Fitting a nanobody to a charged helical surface

A helical surface that mixes leucines with charged side chains poses an awkward chemical problem. Covering the leucines can release ordered water, but it also takes water from the charges beside them, which then need new partners. The target here, a DUF4124 domain-containing protein from Hahella sp. CCB-MM4, presented such a surface to a nanobody. All structures and effects described were computed, and none was measured in an experiment.

Target sequence: MLLLAVVTARADIYKCVDGDRTLYSDEPCGEQSQKIELLPPPDTTGQNKLSTDEMKTLSETLSQDRKIDSLNREIRDQRFLLEQLSANYESDRLQLEKALEEHLRGANSKIWYHHTYSQEAYRDRKRRLEEDIRQLYFEYWAERRLIQERLESLERTLSESK

Starting nanobody: QVQLQESGGGLVQPGGSLRLSCAASGRIFSIDAMSWFRQAPGKEREFVAVAPGLGGKTFYADSVQGRFTVSRDDAKNTVYLQMNSLKPEDTAVYYCAIGRRFSLLREPPYWGQGTQVTVSA

Numbering runs sequentially along each chain, without an antibody scheme. In the starting model, the binder's CDR1 loop lay across target D132, Q135 and L136 and reached L96. CDR2 touched Q95 and A99, while CDR3 arginines paired with D92 and E139. Each mutant was compared with the baseline, the best design up to that point.

The first mutant combined R to K at position 101 with L to F at position 104, both in CDR3. Predicted binding was essentially unchanged. Binder R101 had formed a hydrogen bond to target S91 and a salt bridge with D92, whereas lysine only grazed N88. The phenylalanine lost leucine's contact with target L81. The contacts do not explain why these losses cost so little, and the starting design remained the baseline.

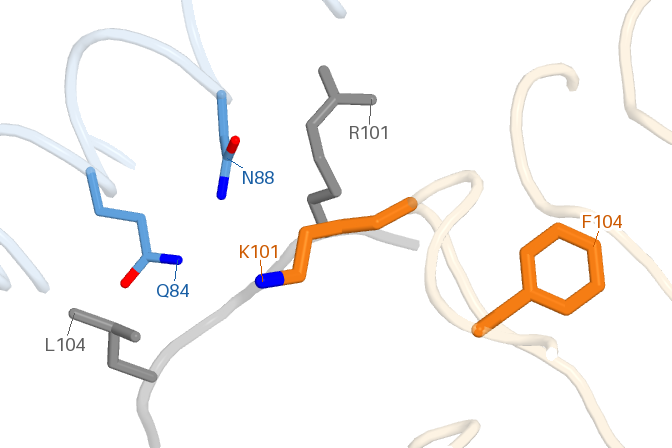
R to K at 101 and L to F at 104 near target Q84 and N88, with the old binder laid onto the new pose, old side chains gray, new ones orange and target residues blue. Dashes in these pictures mark polar contacts in a single prediction; some don't hold up in repeat predictions, and the text doesn't count them.

Changing S to I at position 30, in CDR1, gave a large predicted gain. Serine had hydrogen bonded to target D132 through both backbone and side chain. Isoleucine kept the backbone bond and settled against target R128 and L129, suggesting that covering a leucine and the aliphatic stem of an arginine was worth more than the hydroxyl's bond. This became the baseline.

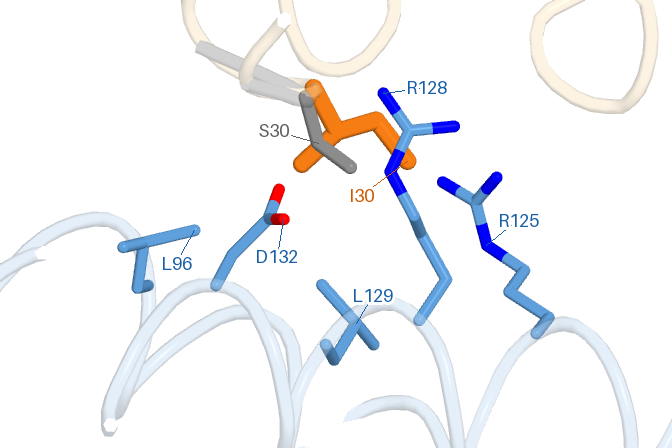
S to I at 30, with target L96, R125, R128, L129 and D132.

With R to A at position 27, predicted affinity fell. In the new baseline this CDR1 arginine lay against target E139 and formed a salt bridge with it, while alanine could scarcely reach. Binder R100 picked up a bridge to E139, apparently without making up the difference. The mutation was dropped.

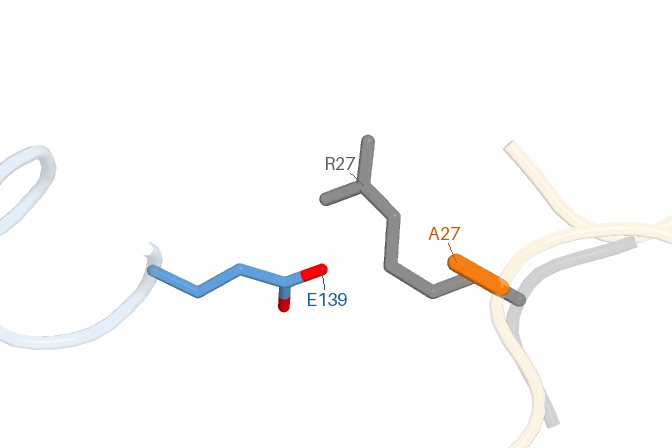
R to A at 27, with target E139.

The CDR3 mutation R to W at position 100 was expected to reduce affinity sharply. Arginine had rested against target D92 in a salt bridge, and tryptophan found no lasting contact. Binder R101 switched from D92 to E139 and F102 gained a backbone bond to N88, but I30 lost target R128 and framework D74 lost its bridge to R125. A bulky neutral ring seemed ill suited to this acidic area, and R100 stayed.

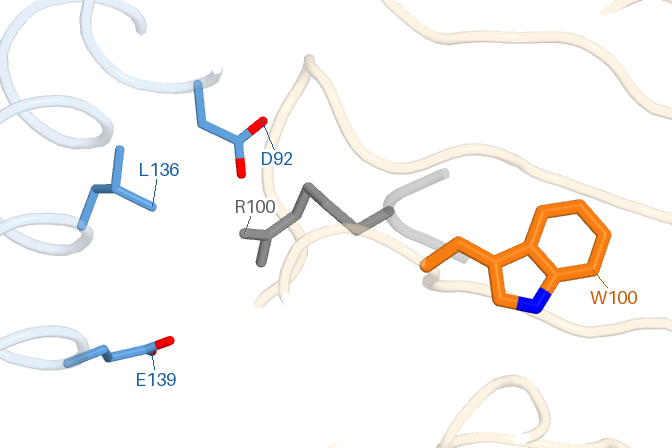
R to W at 100, with target D92, L136 and E139.

Pairing R to K at position 27 with F to G at position 29 produced a large predicted loss. Binder R27 had bridged to target E139, and F29 had covered D132, Q135, L136 and E139. The mutant could not be placed reliably on the target. Glycine removes that cover and loosens the loop, a plausible cause, though the two mutations were not separated. Neither was kept.

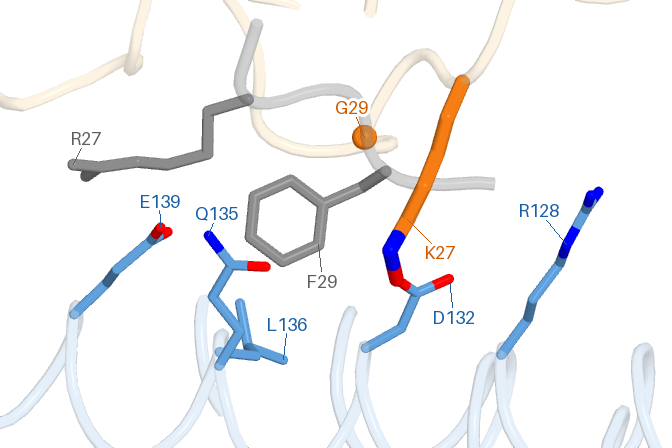
F to G at 29 and R to K at 27, with target R128, D132, Q135, L136 and E139.

Another mutant carried R to K at position 27, I to V at position 28, F to L at position 29 and F to V at position 102. Predicted binding improved. Binder K27 gave up the E139 bridge and only brushed target Q135, while R100 took over E139. V28 preserved a backbone bond to target R128, and L29 still covered D132, Q135 and L136.

In CDR3, where F102 had lacked a stable partner, valine nestled against target L85, Y89 and L136. Binder L54 also gained target L96, although the I30 contact with R128 and the D74 bridge to R125 disappeared. The new hydrophobic contacts offered a likely explanation, but this comparison could not credit any single mutation. All four entered the baseline.

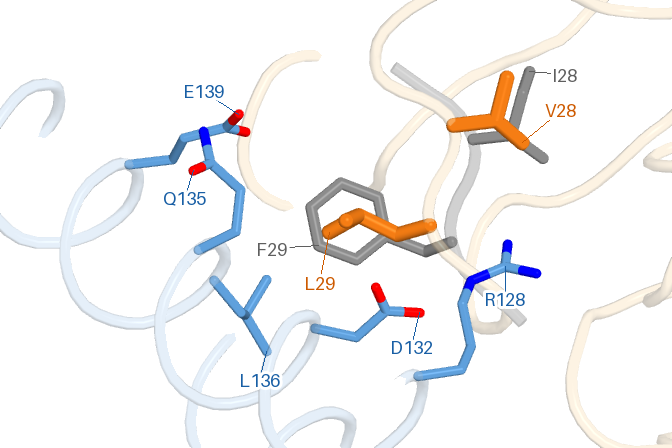
F to L at 29 and I to V at 28, with target R128, D132, Q135, L136 and E139.

On its own, L to F at position 104 left predicted affinity about level. Leucine had no consistent contact in this baseline, and the ring reached target L81 and Q84. However, neighboring binder L105 lost Q84 and L85, so one contact may simply have replaced another. Binder E107 also moved away from target E143, with no net benefit. Leucine was retained.

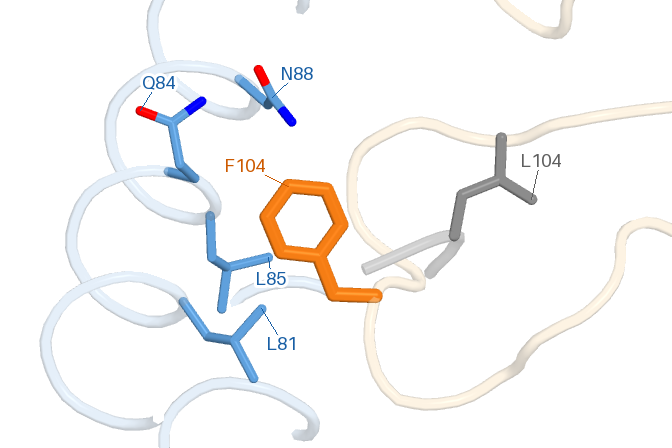
L to F at 104, with target L81, Q84, L85 and N88.

Reversing an earlier change, V to F at position 102 had a negative predicted effect. The ring kept valine's partners, target L85, Y89 and L136, and added N88, E139 and Y140, along with backbone bonds to N88 and D92. Meanwhile binder R101 traded its side-chain hold on N88 for a bond to Q95, and L105 lost Q84. The larger residue may have disturbed its neighbors, so more contact did not mean a better fit. Valine stayed, now with direct evidence in its favor.

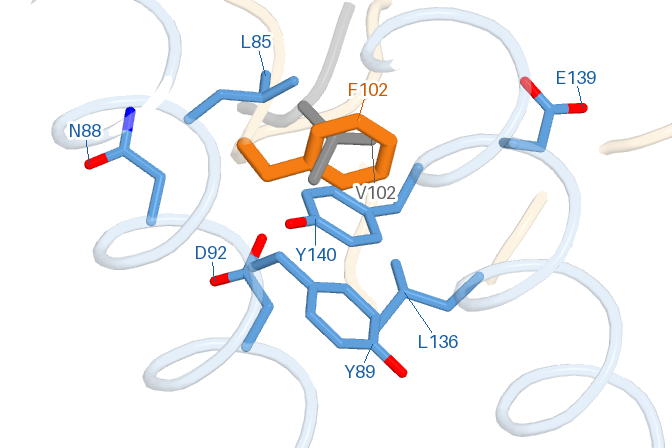
V to F at 102, with target L85, N88, Y89, D92, L136, E139 and Y140.

In CDR2, L to M at position 54 lowered predicted affinity. Leucine had sat firmly against target Q95, L96 and A99. Methionine only skimmed these and the nearby R125 and L129. Its flexible, unbranched chain probably filled the space less snugly, and the baseline kept leucine.

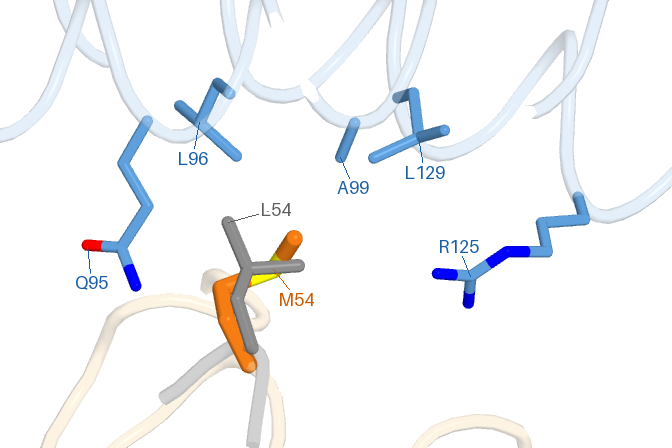
L to M at 54, with target Q95, L96, A99, R125 and L129.

Combining L to N at position 29, R to H at position 100, R to T at position 101 and S to K at position 103 reduced predicted binding greatly. No dependable binding geometry emerged. Binder L29 had covered target L136, R100 and R101 had paired with E139 and D92, and S103 had been only lightly engaged. Removing hydrophobic cover and both arginines together was a likely cause, and the set was discarded.

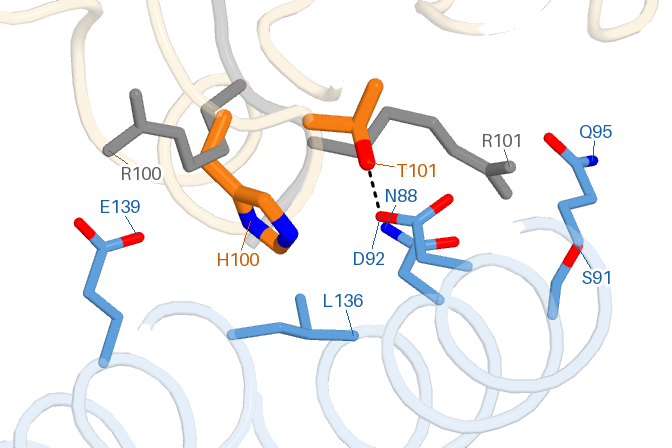
R to T at 101 and R to H at 100, with target N88, S91, D92, Q95, L136 and E139.

A large predicted loss also followed L to Q at position 29 with L to Y at position 105. Binder L29 had lain over target D132, Q135 and L136, and L105 over L81, Q84 and L85. The mutant's placement was too uncertain to read new contacts. Both mutations brought polar groups to partly hydrophobic patches, so either could have been responsible. Both leucines remained.

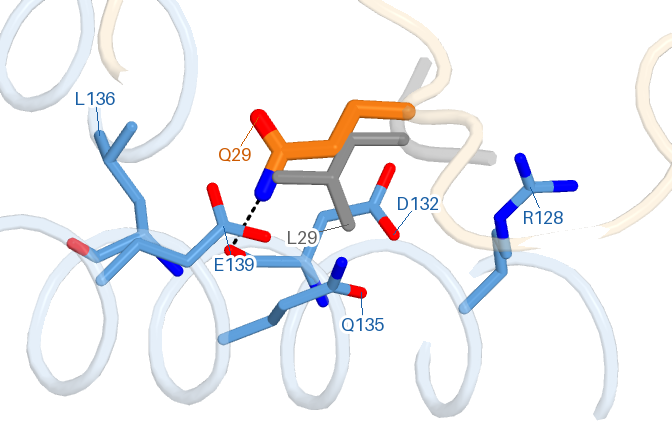
L to Q at 29, with target R128, D132, Q135, L136 and E139.

For V to N at position 28 together with R to K at position 101, predicted affinity fell steeply, and the complex could not be modelled with confidence. Binder V28 had made a backbone bond to target R128, while R101 had bonded to N88 and bridged to D92. Lysine keeps the charge but lacks arginine's broad hydrogen bonding group. Yet it had been tolerated in the first mutant, so the asparagine or the changed surroundings may have mattered. The baseline stood.

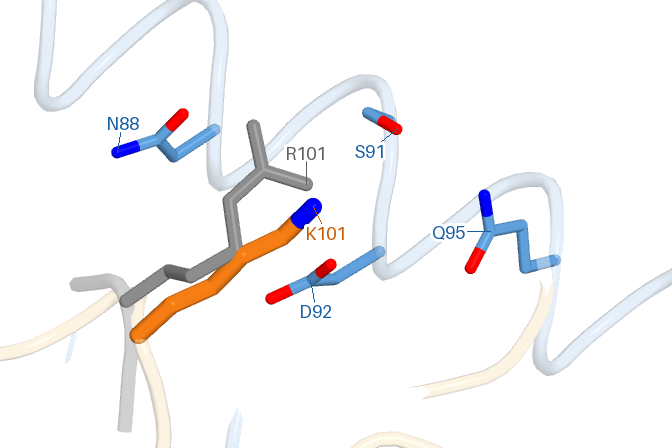
R to K at 101, with target N88, S91, D92 and Q95.

The mutant with V to S at position 28, L to N at position 54, R to G at position 101 and L to I at position 105 was expected to bind far more weakly. It too lacked a trustworthy placement. The replaced residues had engaged target R128, the L96 patch, N88 and D92, and the L81 patch, respectively. With so much of the interface altered, no individual cause could be identified, and none of the mutations was kept.

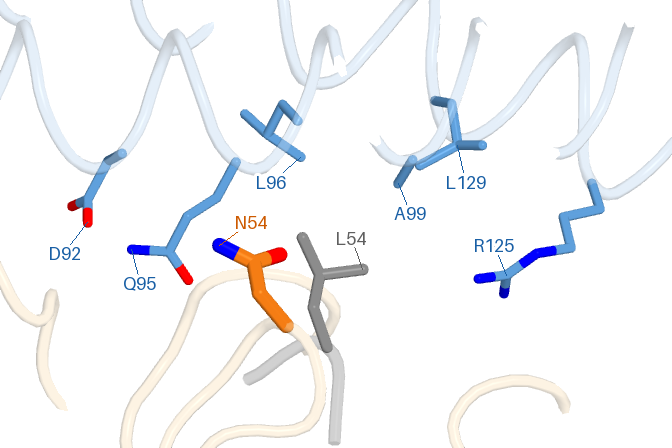
L to N at 54, with the mutant laid onto the earlier design's pose and target D92, Q95, L96, A99, R125 and L129 drawn.

Taken alone, R to Y at position 101 brought a predicted loss. Tyrosine leaned against target L85 and N88 but gave up arginine's hydrogen bonds to N88 and its bridge to D92. Binder V102 also lost Y89 and L136, and R106 lost a bridge to E143. Arginine, which was retained, may have helped position the loop as well as supplying charge.

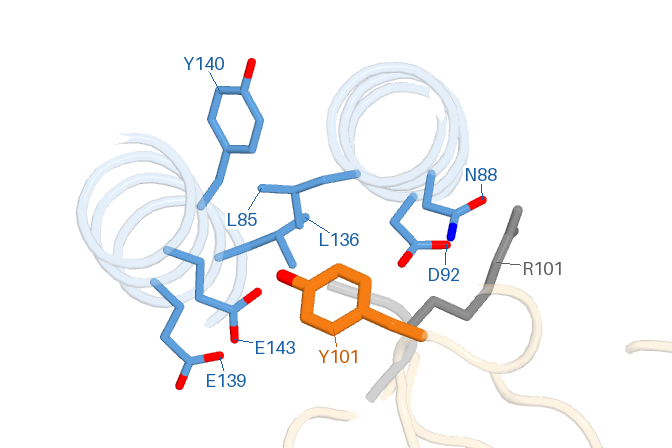
R to Y at 101, with target L85, N88, D92, L136, E139, Y140 and E143.

Two CDR3 mutations, G to T at position 99 and E to N at position 107, together raised predicted affinity. Neither new residue held a steady target contact, nor had the glycine, but binder E107 had sat near the like-charged target E143. Binder L104 now took over Q84 and L85 from L105 and made a backbone bond to E143, while R106 lost its bridge there. Relief of repulsion, a stiffer loop or both could account for the gain. The pair joined the baseline.

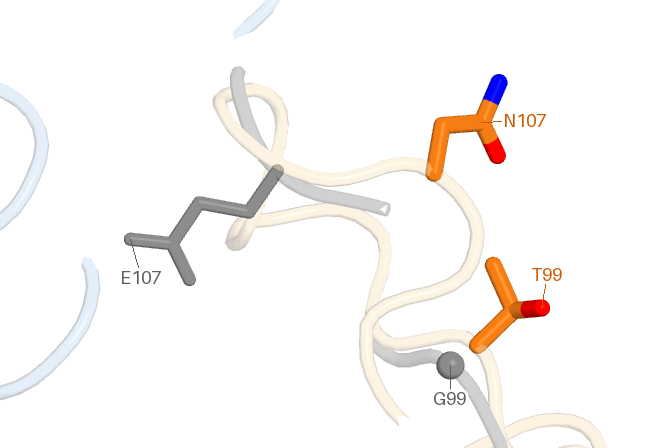
E to N at 107 and G to T at 99, with the old binder laid onto the new pose and no target residue close enough to draw.

The predicted effect of K to T at position 27, I to Y at position 30, I to H at position 31 and L to W at position 54 was strongly negative. Binder K27 had been peripheral, but I30 had lain against target D132, I31 against D92, Q95 and L96, and L54 against Q95, L96 and A99. No reliable arrangement was found for the mutant. Rings may have crowded an area that accommodated branched aliphatic chains, and the set was dropped.

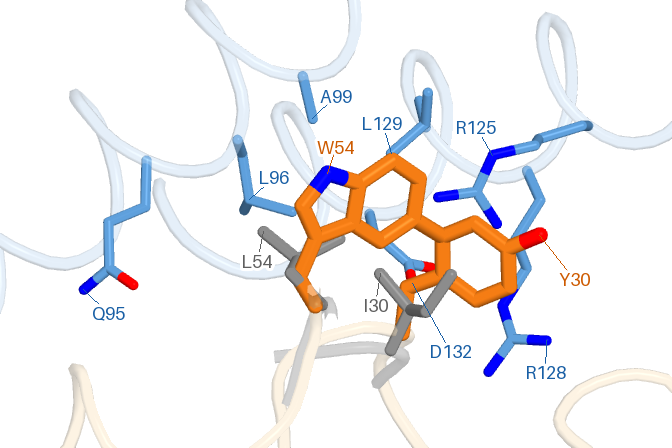
I to Y at 30 and L to W at 54, with the mutant laid onto the earlier design's pose and target Q95, L96, A99, R125, R128, L129 and D132 drawn.

Combining L to A at position 29, I to L at position 30, R to W at position 101 and L to W at position 105 caused a large predicted loss. The binder shifted on the target. Its A29 lost Q135 and L136 and only grazed D132, while L30 kept the backbone bond to D132 and reached R128 and L129. W101 held none of arginine's contacts with N88 and D92, and W105 still touched E143 but lost L146 and the backbone bond. Binder V102 also left Y89 and L136. New salt bridges from binder K27 to target E131 and binder D74 to target R125 apparently could not compensate, and the baseline was unchanged.

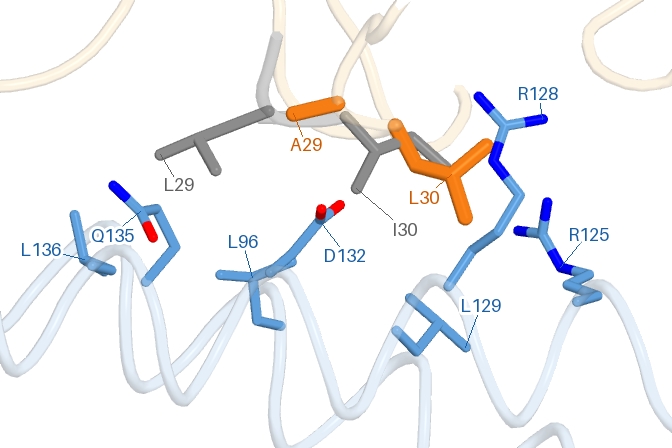
I to L at 30 and L to A at 29, with target L96, R125, R128, L129, D132, Q135 and L136.

The best design overall therefore carried K27, V28, L29, I30, T99, V102 and N107. Its interface was modelled with confidence, and its predicted binding was greatly improved over the start.

Final nanobody: QVQLQESGGGLVQPGGSLRLSCAASGKVLIIDAMSWFRQAPGKEREFVAVAPGLGGKTFYADSVQGRFTVSRDDAKNTVYLQMNSLKPEDTAVYYCAITRRVSLLRNPPYWGQGTQVTVSA

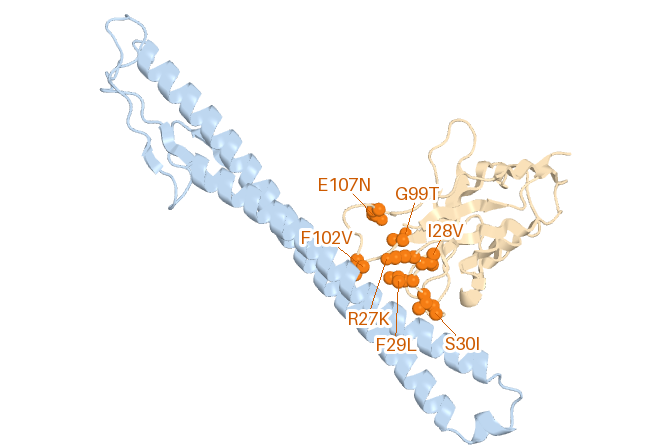
The whole final complex, with the target pale blue, the binder pale orange and side chains that differ from the start shown as orange spheres.

For this target, the predictions favor branched aliphatic side chains on the hydrophobic patches. Binder L29 covered target L136, I31 and L54 shared L96, V102 met L85, Y89 and L136, and L104 and L105 reached L81 and L146, respectively. Single mutations supported I over S at position 30, L over M at 54 and V over F at 102, while 104 accepted either L or F.

The predictions also favor arginines at binder positions 100 and 101, facing target E139 and the N88 and D92 pair. Backbone bonds from binder 28 and 30 to target R128 and D132, and from 104 and 105 to E143, completed the main contacts. A neutral residue at 107 looked preferable to an acid, though it was tested only alongside T99. The changes to avoid were aromatic replacements for the arginines and extra bulk at 102. Tiny or polar residues at 29 and rings at 30, 31, 54 and 105 also deserved caution, although that evidence came only from combined mutations.